Mutations in an antibody Fv designed against a Rhizobium periplasmic heavy metal sensor

The target was the periplasmic heavy metal sensor from Rhizobium, possibly a single domain of it: MKSLSEPDVDELTRGGGWGFAKPAELNGYPGPSHVLQMKDRLGLTDDQLLKVQEAFDLMQARASEEGKVFVEIERKLDAAFRSRAITESELRDLVATAEASRSRLRFIHLAAHLEVTQLLDAGQIAAYGKERGYSK

The starting Fv, numbered sequentially along each chain, was: VH: EVQLQQSGTVLARPGTSVKMSCKASGYNVKVFDIHWVKQRPGQGLEWIGSIDFRKGNTNYKQKFKGKAKLTAVTSASTAYMEVNSLTNEDSAVYYCTRELLEYVLGYWGQGTLVTVSA VL: DIQMTQTTSSLSASLGDRVTIGCRASQDINVELNWYQQKPDGAVRLLIYYAILLHSGVPSRFSGSGSGTHFSLTISNLEQEDIGTYFCHQGRSLPLTFGSGTKLEIK

Predicted structure:
Amino acid sequence: MKSLSEPDVDELTRGGGWGFAKPAELNGYPGPSHVLQMKDRLGLTDDQLLKVQEAFDLMQARASEEGKVFVEIERKLDAAFRSRAITESELRDLVATAEASRSRLRFIHLAAHLEVTQLLDAGQIAAYGKERGYSK
Amino acid sequence: EVQLQQSGTVLARPGTSVKMSCKASGYNVKVFDIHWVKQRPGQGLEWIGSIDFRKGNTNYKQKFKGKAKLTAVTSASTAYMEVNSLTNEDSAVYYCTRELLEYVLGYWGQGTLVTVSA
Amino acid sequence: DIQMTQTTSSLSASLGDRVTIGCRASQDINVELNWYQQKPDGAVRLLIYYAILLHSGVPSRFSGSGSGTHFSLTISNLEQEDIGTYFCHQGRSLPLTFGSGTKLEIK
């Protein structure tokens, strides 16, 4: 498959963000992965840590399943063009399926940022921004 | 591997209730919803509703609201469906099924046969 | 509610045949159309999801096509184990709804 690199495939199938959450990350909505990495620096309570860990685990599991779907659609699209026999009808179906999968995958990641942000206080969000280099 | 093991056949009288179970294994039950599907003899598949183990949220097809009650016990990895006020119309096989992805019913239990007779 | 229509209720075919089963949605469901097989013993499994994607473990002789409101399931090179009833199902909106099923028999 030529449309996705091996790192792309690995990231998608492992439930990695693949750049989908940048609108949240860059605008003050921390994600679960980096919040867990910085738990001590952010001063998470035990209750916050458990809830952020659960949000991460659920996001990763759901993103992994949808990521595998997206990779499979990209494989089909690549194979269809390699056949040199793709029809407009087949192309319409493949593109519709690919974009539906991309939409769900992006939502999974953004929703995790939304949930995690609701678990943190303003001081923790500000500290996150400093630790990530987004502010002062 | 994902497996759904349903409880055994029930012979019930009209006007009583039945509670059936669906034990899930091979995955974290908080990640994906359990759905329930009804099939009367010689008929097709009919969606009843769904339940989310994490938050306990349920969705029901309108005709089953008040008729079926979905519950889940996360520590037992088990979802339950109770059907009340049984009539002959409730005689069916009831399947539990787990999502592969949202609203895609990827894994199916073996079904529970409920027979309602006087 | 979105109604799913399978106009063919039963179908007889020979081993090795190619069969196609149609399904129509009462409104646009994009690609959120799934196909299920029910074996004669009652066991149900997912075959195709998102209209065209094969579920794990499903033989490649099964394929799906369509988007919007018109969908089809094709079985190439029909085998004895393909006996059963085939249901389409929309996952676009609640309540989830199934077609009435197409029973496939081998003559």
């Amino acid at each position: 498959m030529k449309s996705l690199s091996e790192p792309d495939v690995d990231e998608l199938t492992r439930g990695g963000g693949w750049g989908f959450a940048k609108p949240a990350e860059l605008n003050g909505y921390p994600g679960p992965s980096h919040v867990l990495q910085m738990k001590d620096r952010l001063g998470l309570t035990d209750d916050q840590l458990l809830k952020v860990q659960e949000a991460f685990d659920l996001m990763q599991a759901r993103a992994s399943e949808e990521g595998k779907v997206f990779v499979e659609i990209e494989r089909k699209l690549d194979a269809a063009f390699r056949s040199r026999a793709i029809t407009e009808s087949e192309l319409r179906d493949l593109v519709a399926t690919a974009e539906a999968s991309r939409s769900r995958l992006r939502f999974i990641h953004l929703a995790a940022h939304l949930e995690v942000t609701q678990l943190l206080d303003a001081g923790q969000i500000a500290a996150y921004g400093k630790e990530r280099g987004y502010s002062k | 591997e994902v497996q759904l093991q349903q409880s055994g056949t029930v012979l019930a009288r009209p006007g009583t209730s039945v509670k059936m179970s669906c034990k899930a294994s091979g995955y974290n039950v908080k990640v994906f919803d359990i759905h329930w599907v009804k099939q009367r003899p010689g008929q097709g598949l009919e969606w009843i509703g769904s339940i989310d183990f994490r938050k306990g949220n349920t969705n029901y097809k309108q005709k089953f609201k008040g008729k079926a009650k979905l519950t889940a016990v996360t520590s037992a990895s088990t979802a339950y469906m109770e059907v009340n006020s049984l009539t002959n119309e409730d005689s069916a096989v009831y399947y539990c099924t787990r999502e592969l992805l949202e609203y895609v019913l990827g894994y199916w239990g073996q079904g529970t046969l409920v027979t309602v007779s006087a | 509610d979105i109604q799913m229509t399978q106009t063919t209720s039963s179908l007889s075919a020979s081993l090795g045949d190619r069969v196609t089963i149609g399904c129509r949605a009462s409104q646009d469901i994009n690609v959120e159309l799934n196909w299920y097989q029910q074996k004669p013993d009652g066991a149900v499994r997912l075959l195709i999801y998102y209209a065209i994607l094969l579920h794990s473990g499903v033989p490649s002789r099964f394929s799906g096509s369509g988007s919007g409101t018109h969908f089809s399931l094709t079985i190439s090179n029909l085998e004895q184990e393909d006996i059963g009833t085939y249901f389409c199902h929309q996952g676009r909106s609640l309540p989830l709804t199934f077609g009435s099923g197409t029973k496939l028999e081998i003559k």

All structures and outcomes described here come from computational prediction, and no affinity was measured.

1. Heavy L101Y weakened predicted binding relative to the starting design, which remained the baseline. In CDR-H3, Leu101 had lain against Glu65 and Glu66 of the target. The tyrosine gave up both contacts and rested on target Val69 instead. Glutamate has a short hydrocarbon stretch behind its charged tip, and leucine may have fitted against these stretches better than a larger, flat ring could.

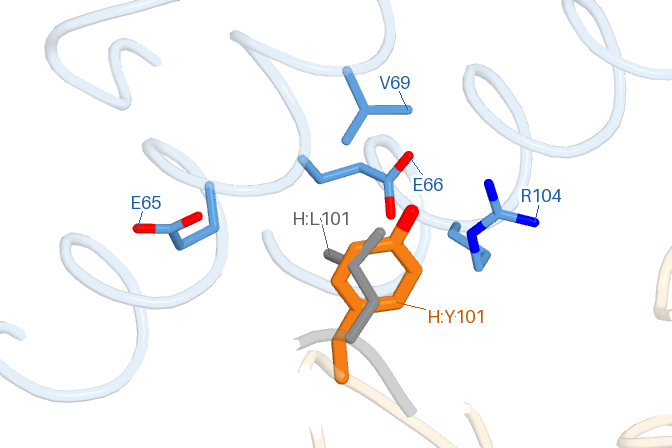
Heavy L101Y is shown near target Glu65, Glu66, Val69 and Arg104, with the old side chain in gray, the new one in orange and target residues in blue. These views use one predicted model apiece and draw its polar contacts as dashes; the text follows the consensus of the predictions, so the two can differ.

2. Heavy L100K was predicted to boost binding, and this variant became the baseline. Both the old leucine and the new lysine at this CDR-H3 position only grazed target Glu65, so the contacts alone did not account for the gain. A plausible explanation was electrostatic: lysine brought a positive charge near an acidic part of the target, and opposite charges attract even without close packing.

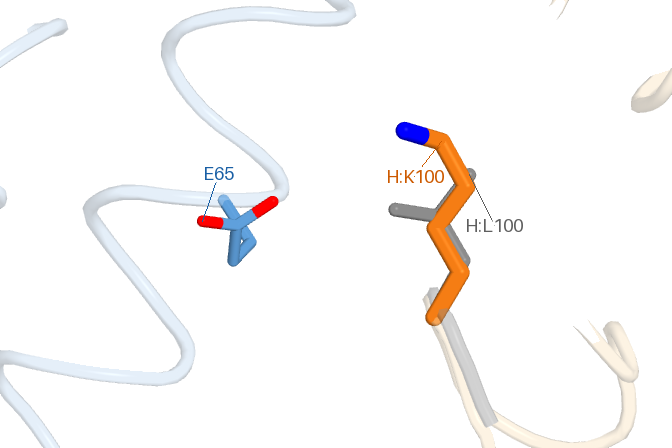
Heavy L100K is shown with target Glu65.

3. Heavy N57K left predicted binding essentially unchanged and was not kept. Neither asparagine nor lysine at this CDR-H2 position made a lasting contact with the target. An added positive charge apparently offered little when it had no acidic partner within reach.

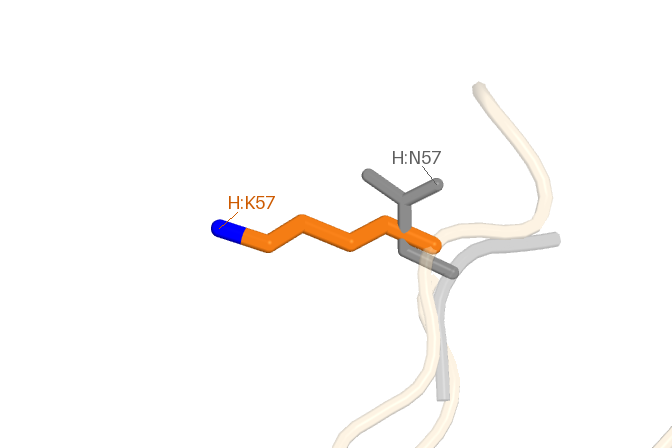
Heavy N57K is shown, with no target residue near enough to be drawn.

4. With heavy R54Y, the modelled interaction stayed about as strong, and the baseline kept its arginine. Arg54, in CDR-H2, had formed salt bridges with target Glu54 and Glu115 while lying against target Glu54 and Leu58. Tyrosine lost both salt bridges, but it packed against Leu58 and Glu115 and formed a hydrogen bond to the latter. This suggested that a long, neutral side chain with a hydrogen-bond donor at its tip could stand in for the charged one.

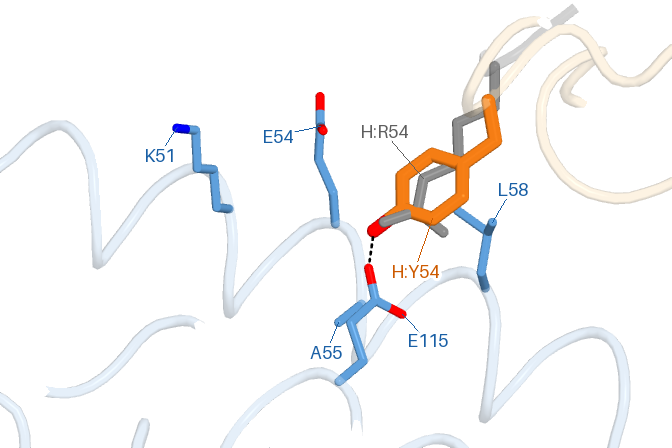
Heavy R54Y is shown among target Lys51, Glu54, Ala55, Leu58 and Glu115.

5. Heavy R54L reduced predicted binding and was discarded. Leucine preserved the packing against target Glu54 and Leu58, but its nonpolar side chain could replace neither salt bridge. Elsewhere, the hydrogen bond from light Ser67 to target Asp93 also disappeared. Comparison with the tyrosine variant suggested that packing was not enough here, and that a polar link to target Glu115 mattered.

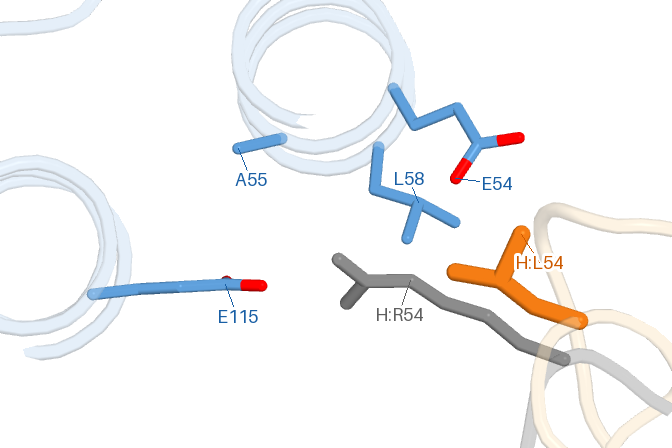
Heavy R54L is shown with target Glu54, Ala55, Leu58 and Glu115.

6. Heavy L101P + light G91S made the Fv less likely to bind, by the model, and neither mutation was retained. Where heavy Leu101 had packed against target Glu65 and Glu66, proline only brushed Glu66, and light Tyr50 lost its hydrogen bond to that same glutamate. Light position 91, in CDR-L3, had no persistent target contact as either glycine or serine. The shorter reach and constrained backbone of proline offered a likely explanation, although the effects of the two mutations could not be separated.

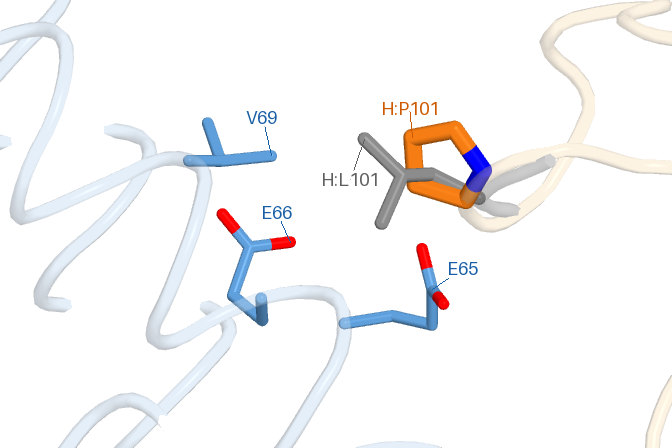
Heavy L101P is shown beside target Glu65, Glu66 and Val69.

7. Heavy D33W made no appreciable difference to predicted binding, so the baseline stood. Asp33, in CDR-H1, had been in only marginal contact with target Arg62, and the same was true of the tryptophan. An indole ring can stack against arginine, but no such close contact developed. Tolerance of so large a change in size and charge suggested that the position contributed little in this baseline.

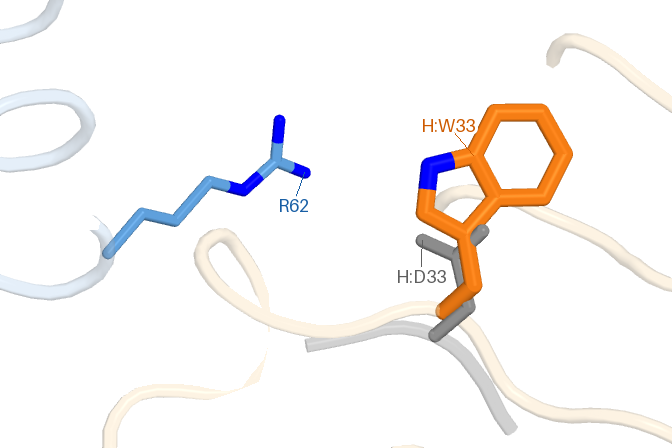
Heavy D33W is shown with target Arg62.

8. Heavy L101T was predicted to diminish binding sharply and was rejected. Threonine formed a hydrogen bond to target Glu66, but the packing of leucine against Glu65 and Glu66 was gone. A hydrogen bond to a glutamate that water can already satisfy may have been poor compensation for the lost nonpolar contact. Tyrosine, proline and threonine had each failed to reproduce that packing, which pointed to the size and shape of leucine as the useful features.

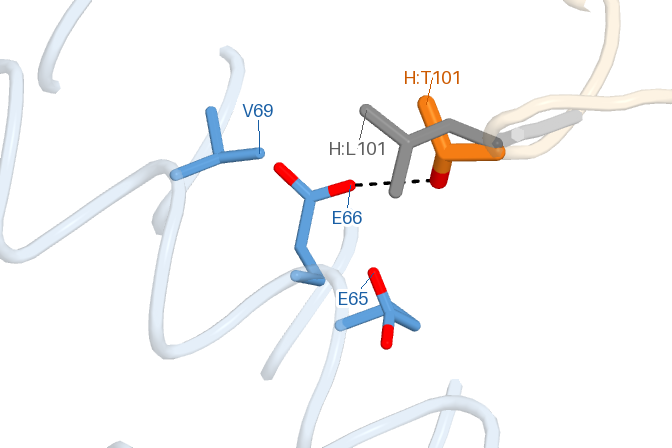
Heavy L101T is shown next to target Glu65, Glu66 and Val69.

9. With light L53M, predicted binding was stronger, and the mutation joined heavy L100K in the baseline. Leu53, in CDR-L2, had rested on target Ile73, Lys76 and Thr97. Methionine kept all three contacts and extended to target Glu72, while heavy Glu102 gained a backbone hydrogen bond to target Arg104. The longer, unbranched side chain probably adapted better to this helical surface, covering more of it without giving up existing contacts.

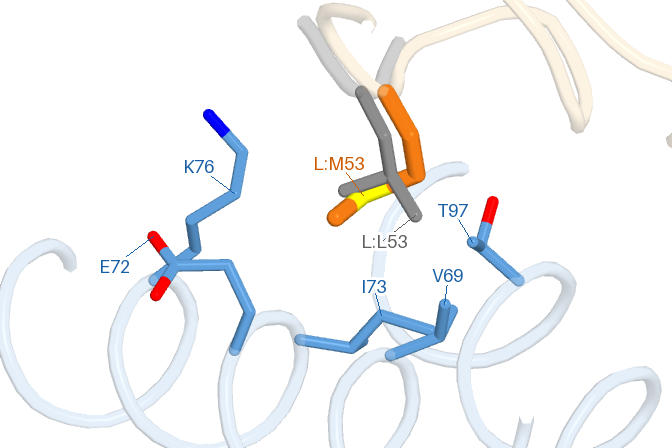
Light L53M is shown among target Val69, Glu72, Ile73, Lys76 and Thr97.

10. Heavy E102P weakened the modelled interaction and was not carried forward. The backbone hydrogen bond from this CDR-H3 position to target Arg104 survived the substitution, so the contacts did not explain the decline. Proline may have restricted the loop unfavorably, or the removal of a negative charge near the arginine may have been costly.

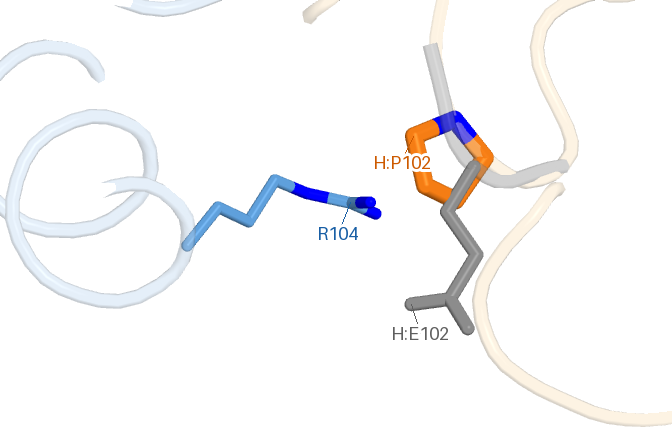
Heavy E102P is shown with target Arg104.

11. For heavy R54N, predicted binding was weaker, and arginine was again retained. In this baseline, heavy Arg54 had formed a salt bridge with target Glu115, whereas asparagine only packed against target Leu58. Heavy Val31 lost its own contact with Leu58, and light Ile52 gained one with target Asp93. Although polar, asparagine was probably too short to reach Glu115. Of the four residues examined here, the two that bonded to that glutamate, arginine and tyrosine, fared better than the two that did not.

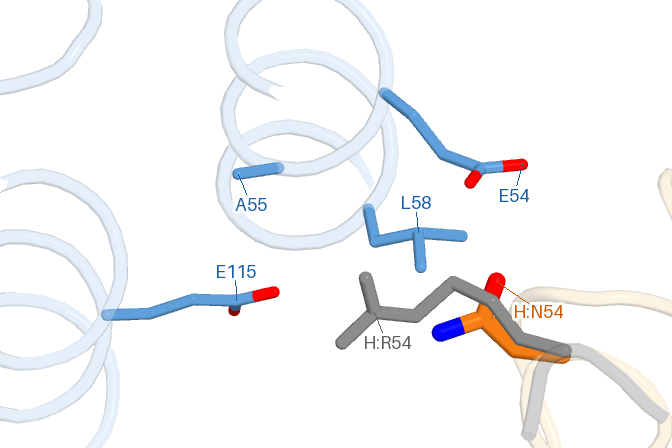
Heavy R54N is shown near target Glu54, Ala55, Leu58 and Glu115.

12. Light Y50K reduced predicted binding, leaving the baseline as it was. Tyr50, in CDR-L2, had formed hydrogen bonds to target Glu66 and Arg104 and had packed against both, as well as against target Val69, Thr97 and Ser101. Lysine preserved none of this and placed its positive charge close to that of Arg104. Heavy Glu102 also exchanged its backbone hydrogen bond to Arg104 for a salt bridge. The loss of a broad aromatic contact and the repulsion between like charges probably both contributed.

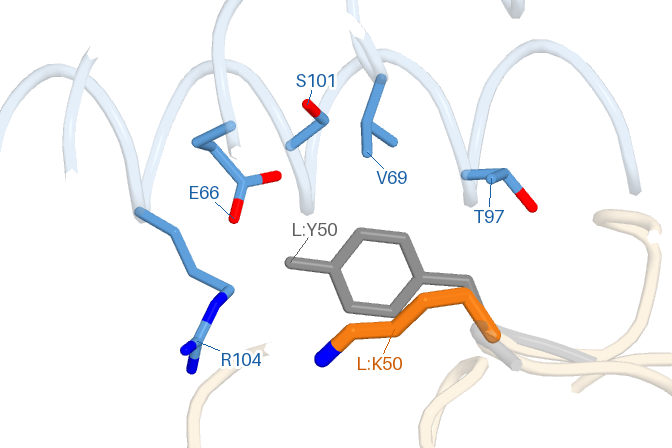
Light Y50K is shown with target Glu66, Val69, Thr97, Ser101 and Arg104.

13. Light M53Y left the Fv much less likely to bind, by the model, and methionine stayed. Tyrosine still touched target Ile73, Lys76 and Thr97, and added a hydrogen bond to Thr97, but it lost the contact with target Glu72. Its neighbors were affected too: light Tyr50 stopped packing against target Glu66 and gained a contact with Ile73, while light Ile52 lost target Leu94. These shifts suggested that the rigid ring disturbed the seating of CDR-L2 at a site better suited to the aliphatic side chains of leucine and methionine.

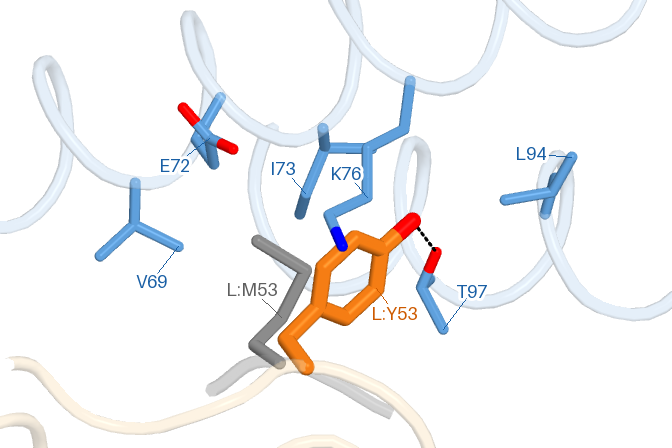
Light M53Y is shown among target Val69, Glu72, Ile73, Lys76, Leu94 and Thr97.

14. Heavy V29S + V31Y improved predicted binding, and both CDR-H1 mutations entered the baseline. Position 29 had no stable target contact before or after. Tyr31 kept the packing of valine against target Leu58 and Ala61 and its backbone hydrogen bond to target Arg62, and it also reached target Asp57. Heavy Phe32 came to rest on Ala61 and Arg62, and light Tyr50 gained a backbone hydrogen bond to target Thr97, although heavy Lys30 lost its salt bridge with target Glu54. Broader coverage of the helix by aromatic rings was a plausible source of the gain, but neither mutation was tested alone, and the serine may have helped by changing the shape of the loop.

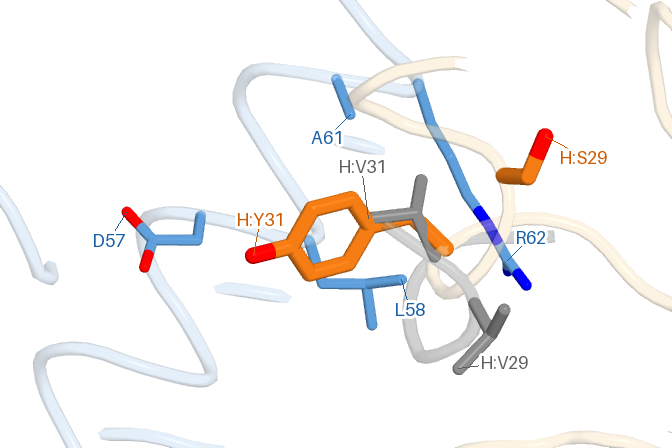
Heavy V29S + V31Y is shown with target Asp57, Leu58, Ala61 and Arg62.

15. With heavy F32D + light E32W, the modelled interaction became weaker, and both mutations were dropped. In CDR-H1, aspartate made no sustained contact where phenylalanine had packed against target Ala61 and Arg62, and heavy Tyr31 also lost Ala61. In CDR-L1, tryptophan replaced the glutamate's salt bridge to target Arg104 with packing against that arginine and target Ala100. Arg104 gained a salt bridge with heavy Glu102 and a backbone hydrogen bond with light Gly91, but light Tyr50 lost both its packing and its backbone hydrogen bond with target Thr97. The new contacts apparently did not offset the losses, and the decline could not be assigned to either mutation alone.

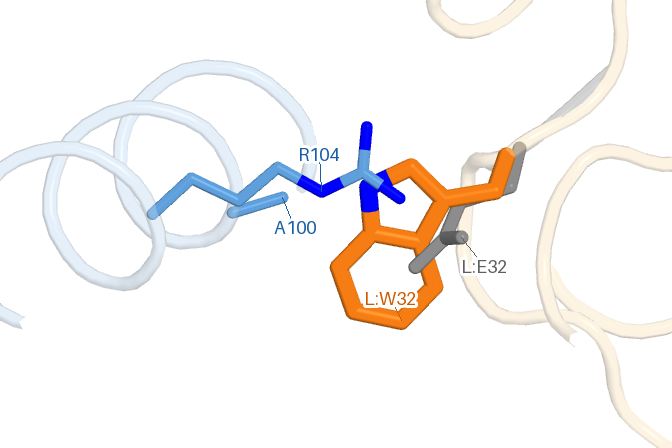
Light E32W is shown beside target Ala100 and Arg104.

The best design was variant 14, which carried heavy V29S + V31Y + L100K and light L53M. Its predicted binding was much stronger than that of the starting Fv, and its interface was modelled with confidence. Its sequence was: VH: EVQLQQSGTVLARPGTSVKMSCKASGYNSKYFDIHWVKQRPGQGLEWIGSIDFRKGNTNYKQKFKGKAKLTAVTSASTAYMEVNSLTNEDSAVYYCTREKLEYVLGYWGQGTLVTVSA VL: DIQMTQTTSSLSASLGDRVTIGCRASQDINVELNWYQQKPDGAVRLLIYYAIMLHSGVPSRFSGSGSGTHFSLTISNLEQEDIGTYFCHQGRSLPLTFGSGTKLEIK

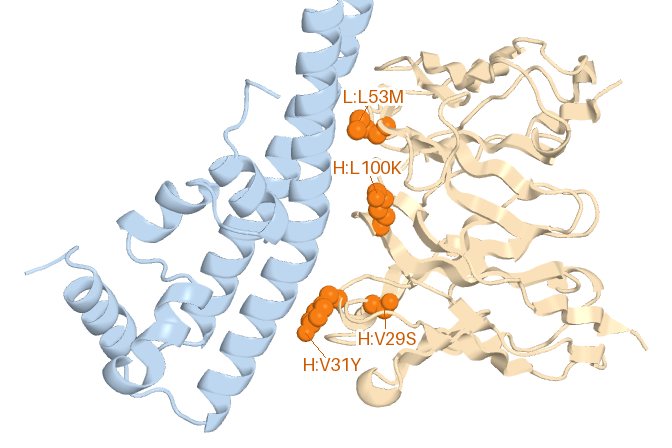
The whole final complex is shown with the target in pale blue, the Fv in pale orange and the side chains that differ from the start as orange spheres.

In the heavy chain, the predictions favored nonpolar packing along a target helix, flanked by complementary charges. Tyr31 and Phe32 together covered target Asp57, Leu58, Ala61 and Arg62, and position 101 did best as leucine, lying against target Glu65, Glu66 and Val69. Position 100 favored lysine, which formed a salt bridge with target Glu65 in the final model. Position 54 called for a long side chain able to bond to target Glu115, either arginine or tyrosine. Asp33 also paired with target Arg62 in the final model, although its earlier replacement had made little difference.

In the light chain, the predictions favored tyrosine at position 50, spanning target Glu66, Val69, Thr97, Ser101 and Arg104, and a flexible methionine at position 53, against target Glu72, Ile73, Lys76 and Thr97. Light Val31, Tyr49 and Ile52 supplied further packing, and light Glu32 paired with target Arg104, though none was varied alone. The predictions argued against lysine beside target Arg104, a bulky ring at light position 53, proline at heavy position 102, side chains too short to reach Glu115 from heavy position 54, and trading the close fit of heavy Leu101 for a single hydrogen bond.